A protein surface made of strands and loops poses a chemical problem: a binder has to cover its exposed nonpolar groups while compensating the neighbouring polar ones for the water they lose. The target here was a cupin type-2 domain-containing protein, and the starting binder was a helical miniprotein of 86 residues. All structures and outcomes below are model predictions, untested by experiment.

Target sequence: MTIIDFNSLASNKLQAWKSSVVGRVGAANIKVLRMDGQPYAEETHDYNEALLVIDGKLLLRVEGRKIIVESGQMYLALAGTPHSVLPGSYGSLVIIDV

Starting binder: MNLAPLEATEEEAEYMQLMYRYFERNNPELAQAMANGDVRVMRELLRSFRRHPEHWMEVLRENLEEEARDRRAAGGGGGDDDDARR

Backbone model:
Amino acid sequence: MTIIDFNSLASNKLQAWKSSVVGRVGAANIKVLRMDGQPYAEETHDYNEALLVIDGKLLLRVEGRKIIVESGQMYLALAGTPHSVLPGSYGSLVIIDV
Amino acid sequence: MNLAPLEATEEEAEYMQLMYRYFERNNPELAQAMANGDVRVMRELLRSFRRHPEHWMEVLRENLEEEARDRRAAGGGGGDDDDARR
Repeated sequence: MTIIDFNSLASNKLQAWKSSVVGRVGAANIKVLRMDGQPYAEETHDYNEALLVIDGKLLLRVEGRKIIVESGQMYLALAGTPHSVLPGSYGSLVIIDV
Repeated sequence: MNLAPLEATEEEAEYMQLMYRYFERNNPELAQAMANGDVRVMRELLRSFRRHPEHWMEVLRENLEEEARDRRAAGGGGGDDDDARR
């Protein structure tokens, strides 16, 4: 598949907040998931994770601070940085990680 | 918002209103979808609440309380927000 429609892929996912790998560039995975407004528990990874909002809005709490990632913006969560998803994150999210 | 197509209980309708209040401040586009009666969006939110009602309650109330505390600290407790909704 040479054209990837993230909004179509995200909207068709049966489970929100469950990513699927849709492509790779070098070592990086390109993943898509659907955000459904649900809050999500704090996570910390040992790798960098790019959170790119294709449609809608991602609301994060990162080390006690609220961060809003609008459509067309990306937040780069550095390795070792705890983050959680606040209620109201809705839309299509692309994750780029390893 | 019209919750009749979703068969929500009175308790669930109250929580959907609380979600709406929170979203008005934190994701206005989502709040607008609820106000417009977008059944797809409202059904998804209600389904999510039904799976984990206590978690939703905890997180949502904590965030609304934090917002209320922040408004009091910043504004000297004037209550503008409450007055605006009379």

Each candidate was made by changing the incumbent, the best binder up to that point.

## Candidate 1: F23S, V59L, E66D

Here is what F23S, V59L and E66D did to the binder: they lowered its predicted affinity. Helix 1 lost an aromatic ring, and helix 4 took two conservative changes. Neither this candidate nor the start could be placed reliably on the target, so contacts offered no explanation.

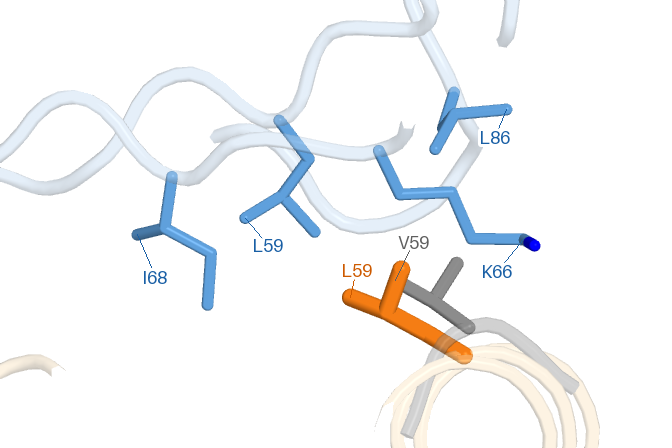
V59L near target Leu59, Lys66, Ile68 and Leu86, with the old binder laid onto the new pose, the old side chain gray, the new one orange and target residues blue. Here and below, any dashes link polar atoms that lie close in one sampled model; the text follows the consensus of the predictions, so the two can differ.

## Candidate 2: E44G

Introducing E44G gave a decline in predicted binding. Glycine removed a negative charge from binder helix 3 and may have loosened that helix, but the binding geometry remained uncertain.

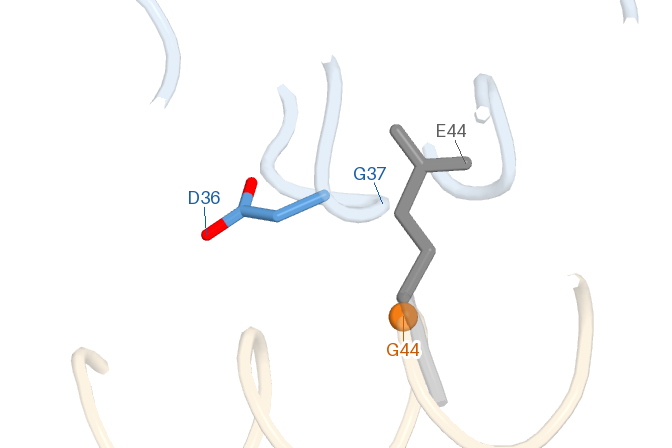
E44G near target Asp36 and Gly37, with the old binder overlaid on the new pose.

## Candidate 3: E44M

The modelled interface after E44M was plausibly less stable. Methionine suits helices, so loosening alone was unlikely to explain both results at this position. Again no dependable pose emerged.

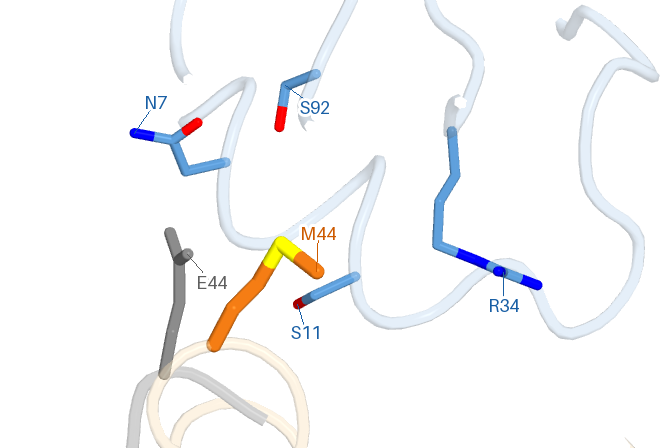
E44M in an overlay, beside target Asn7, Ser11, Arg34 and Ser92.

## Candidate 4: F23G, E29R, L60M

Next came F23G, E29R and L60M, and predicted binding worsened. They removed a ring from helix 1, reversed a charge in helix 2 and exchanged a nonpolar side chain in helix 4. Their effects could not be separated, and the placement stayed unresolved.

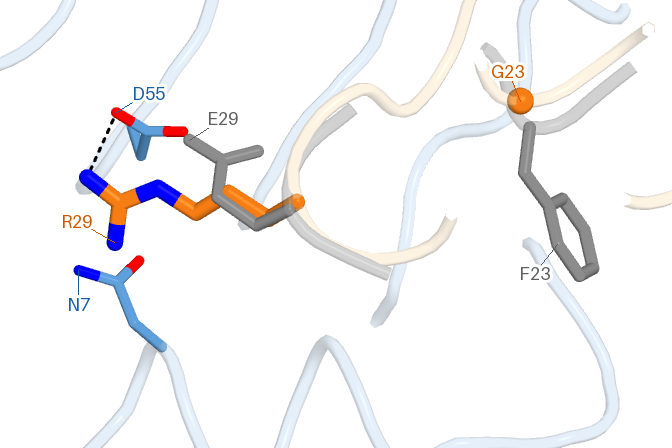
E29R and F23G in an overlay, with target Asn7 and Asp55.

## Candidate 5: V41M

Against the target, V41M made for a worse predicted binder. A compact, branched side chain in helix 3 became long and flexible, with no trustworthy contacts to show why that mattered.

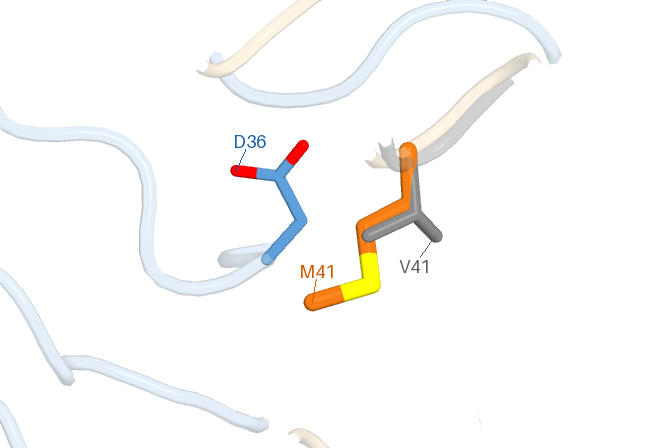
V41M in an overlay, near target Asp36.

## Candidate 6: E67R

What E67R did was lower the predicted affinity. It reversed a charge in helix 4, and the binder still lacked a well-defined position on the target.

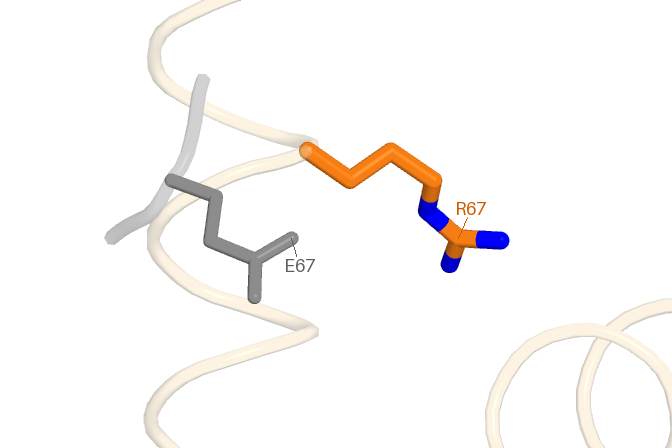
E67R in an overlay, with no target residue close enough to draw.

## Candidate 7: L30N

Introducing L30N brought a decline in computed binding. Replacing leucine with a polar amide may have weakened the nonpolar packing of helix 2, though the complex was too uncertain to confirm it.

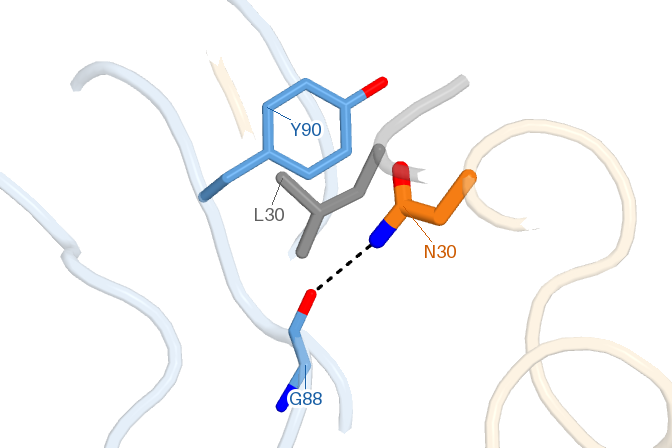
L30N beside target Gly88 and Tyr90.

## Candidate 8: F23S, N26Q, N27Q

After F23S, N26Q and N27Q, the modelled interface was plausibly less stable. Two amides lengthened where helix 1 meets the following loop, and no clear pose resulted. As in candidates 1 and 4, binder Phe23 had become a small residue, which hinted that bulk mattered there, although none of them isolated that change.

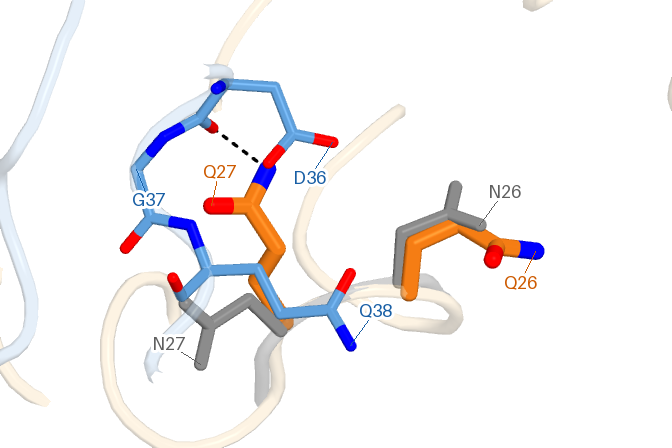
N27Q and N26Q in an overlay, near target Asp36, Gly37 and Gln38.

## Candidate 9: N27I

With N27I, predicted binding held at about the same level. This binder loop tolerated a nonpolar side chain in place of an amide, but the docking remained ambiguous. The starting design was still the incumbent.

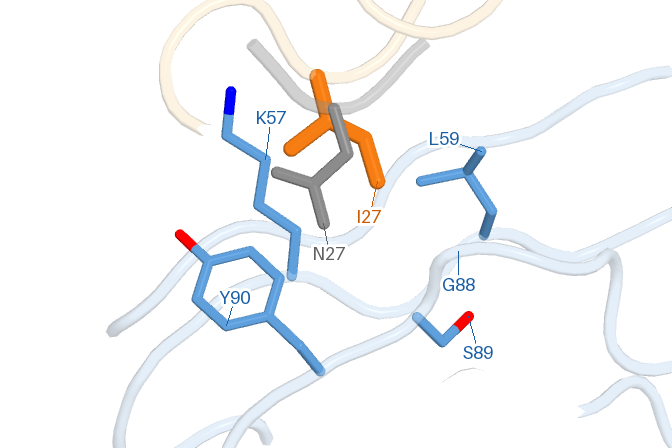
N27I among target Lys57, Leu59, Gly88, Ser89 and Tyr90.

## Candidate 10: E44R

Against the target, E44R made for a better predicted binder, which became the incumbent. A defined pose appeared, in which binder Arg44 reached from helix 3 to hydrogen-bond with the backbone of target Ser11 and lay against target Arg34 and Tyr90.

Arginine combines length with hydrogen-bond donors, which the side chains of glutamate, glycine and methionine do not. That may have outweighed the cost of placing a positive charge close to target Arg34.

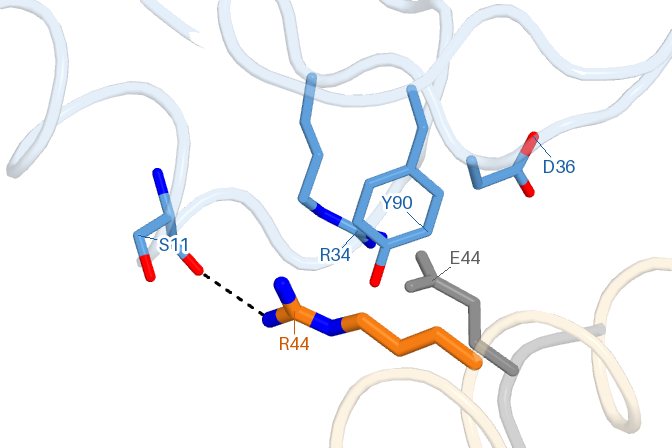
E44R with target Ser11, Arg34, Asp36 and Tyr90.

## Candidate 11: F23L

Here is what F23L did: it raised predicted affinity, and it was carried forward. In helix 1, binder Phe23 had rested against target Gly88, whereas leucine only grazed target Pro87 and Gly88.

The pose shifted. Binder Met19 met target Pro87, binder Asn27 moved from target Lys57 to Gly88, and binder Arg44 gained a hydrogen bond to the backbone of target Asp36. Binder Leu30 and Val41 lost contact with target Tyr90. A smaller but still nonpolar side chain may have let the binder settle more comfortably against the target loop.

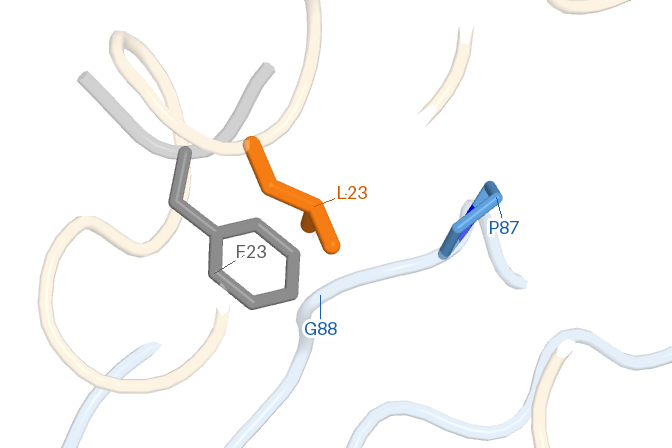
F23L beside target Pro87 and Gly88.

## Candidate 12: N63T

Introducing N63T gave a large improvement in predicted binding and a new incumbent. Binder Asn63, in helix 4, had only brushed target Lys66, and threonine made no lasting target contact.

The pose moved again. Binder Asn27 returned from target Gly88 to Lys57, and binder Leu30 settled on target Gly88 and Tyr90, while the contacts just gained by binder Met19 and Arg44 disappeared. The benefit was probably indirect, and the contacts did not explain its size.

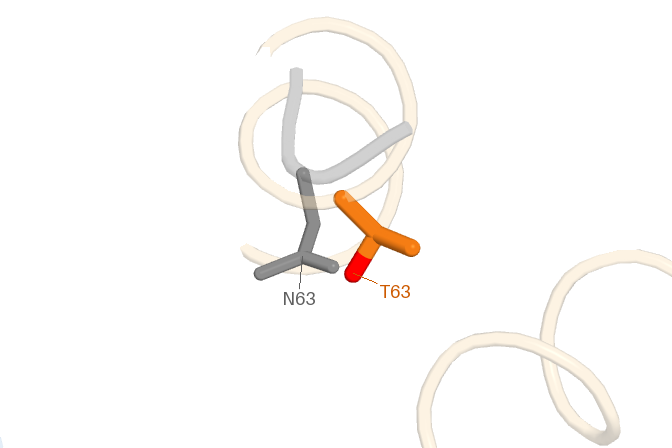
N63T in an overlay, with no target residue near enough to draw.

## Candidate 13: R72A

The modelled interface after R72A was plausibly as stable as before, and the change was not kept. Neither side chain engaged the target steadily from this part of helix 4, which probably made the charge dispensable.

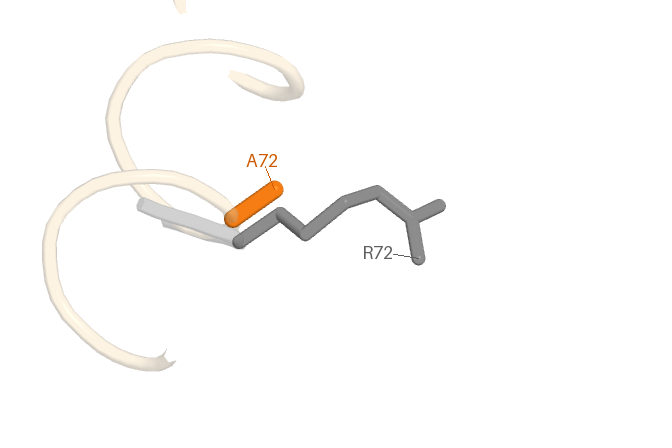
R72A, with no target residue within drawing range.

## Candidate 14: L6V, R44E, H55A

Next came L6V, R44E and H55A: predicted binding improved, and all three were carried forward. Binder Arg44 had sat near the like charge of target Arg34. The restored glutamate formed a salt bridge with it and kept both the hydrogen bond and the packing with target Tyr90, though it now lay near the negative target Asp36.

In helix 4, binder Ala55 touched target Pro39 as histidine had. Binder loop position 6 still made no steady contact, while binder Asn26 gained one with target Lys66. The salt bridge was a plausible contributor, but no change was isolated, and arginine had outperformed glutamate in the starting design.

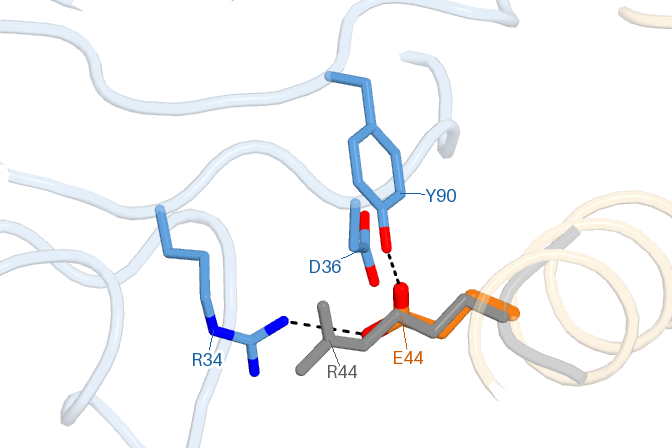
R44E with target Arg34, Asp36 and Tyr90.

## Candidate 15: A55S

Against the target, A55S made for an essentially unchanged binder in the prediction, so alanine stayed. Serine sat against target Pro39 just as alanine did, with no evident benefit from its hydroxyl.

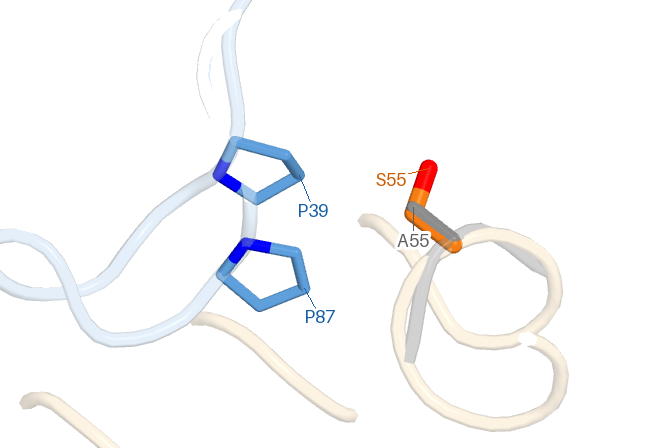
A55S near target Pro39 and Pro87.

## Candidate 16: V6L, L23F, A55H

What V6L, L23F and A55H did was lower predicted affinity sharply, and the incumbent stood. All three restored starting residues. Binder Phe23 pressed on target Gly88, which leucine had only skimmed, and binder Leu30 lost its contact with that glycine. Binder Tyr22 gained contact with target Leu59, binder His55 still met target Pro39, and binder Leu6 had no steady partner.

Crowding by the phenylalanine ring would agree with candidate 11, where F23L was tested alone, but the other two changes may have shared in the loss.

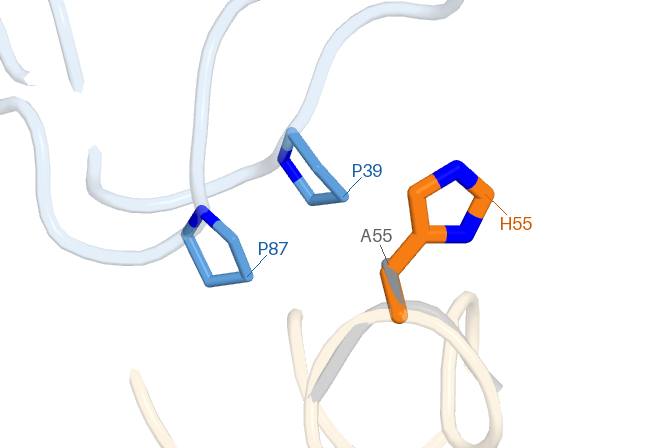
A55H near target Pro39 and Pro87.

## Candidate 17: N26T, R40K, A55V

Introducing N26T, R40K and A55V gave no real shift in predicted binding, and none was kept. In helix 1, binder Asn26 had touched and hydrogen-bonded to target Lys66, whereas threonine leaned on target Leu59. In helix 3, binder Arg40 had been near target Arg34, whereas lysine lightly touched target Tyr90. Binder Val55 reached target Pro87 as well as Pro39. Added nonpolar contact may have offset the lost hydrogen bond.

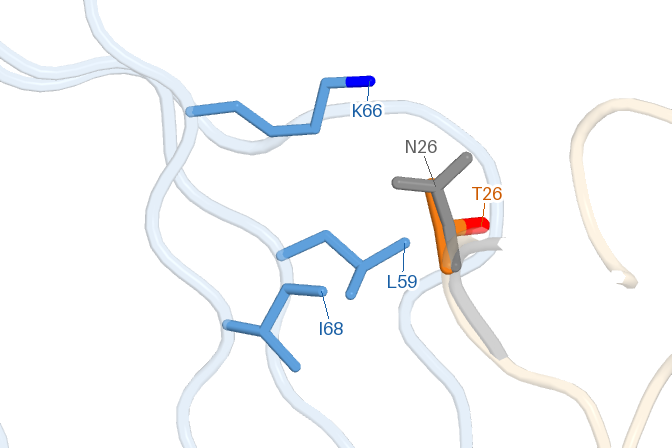
N26T with target Leu59, Lys66 and Ile68.

## Candidate 18: R40E

After R40E, the modelled interface was plausibly about as stable as before, and the incumbent remained. The change removed a positive charge near target Arg34, but glutamate found no lasting partner. That repulsion had probably cost little.

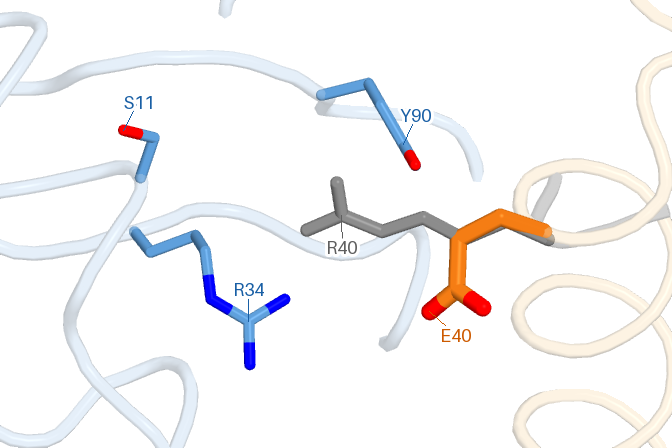
R40E with target Ser11, Arg34 and Tyr90.

## Candidate 19: R40K

With R40K alone, predicted binding held, so arginine stayed. Lysine exchanged the close approach to target Arg34 for a glancing contact with target Tyr90. The similar results for arginine, lysine and glutamate suggested that binder position 40 was peripheral.

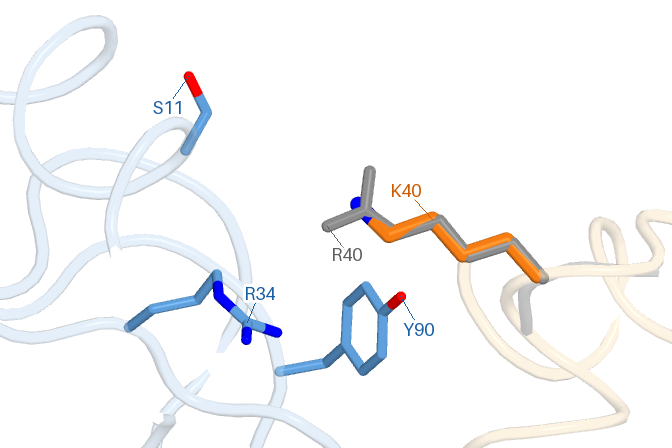
R40K with target Ser11, Arg34 and Tyr90.

## The resulting design

The best design was candidate 14, predicted to bind far better than the start, with a confidently modelled interface. It carried L6V, F23L, H55A and N63T, with position 44 back at its original glutamate.

Final binder: MNLAPVEATEEEAEYMQLMYRYLERNNPELAQAMANGDVRVMRELLRSFRRHPEAWMEVLRETLEEEARDRRAAGGGGGDDDDARR

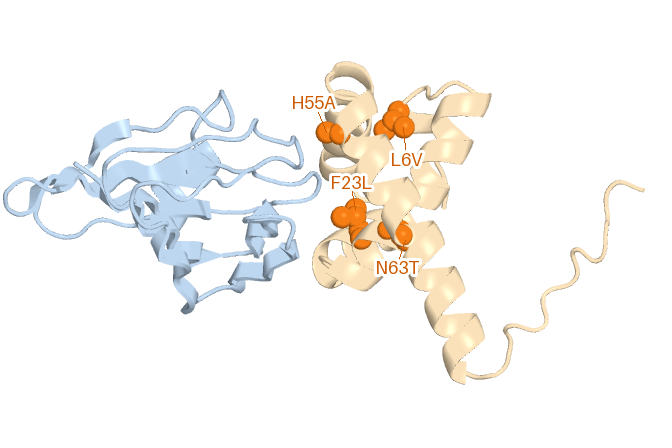
The whole final complex, with the target pale blue, the binder pale orange and side chains that differ from the start as orange spheres.

## What this target wants

The predictions favored nonpolar cover for target Pro87, Gly88 and Tyr90. Binder Tyr22, Trp56 and Val59 lay against the proline, binder Leu30 against the glycine and tyrosine, and binder Val41 against the tyrosine. Binder Tyr22 and Asn27 also hydrogen-bonded to the backbone of target Pro87 and Gly88, respectively.

Around this patch, the favored design matched basic target residues with acids: binder Glu44, Glu62 and Glu66 paired with target Arg34, Arg61 and Lys66, in that order. Binder Asn26 added a hydrogen bond to target Lys66, and binder His52 one to target Gln38. Many of these positions were never changed alone, so their roles rested on the modelled structure.

Among the binder positions tested, the predictions favored leucine at 23, threonine at 63 despite its lack of steady contact, and a charged, hydrogen-bonding side chain at 44, whose preferred sign may depend on the rest of the design. Alanine or serine suited position 55, opposite target Pro39, while positions 40 and 72 mattered little. The predictions argued against phenylalanine at 23 and, at least in the starting design, against asparagine at 30, methionine at 41, and glycine or methionine at 44.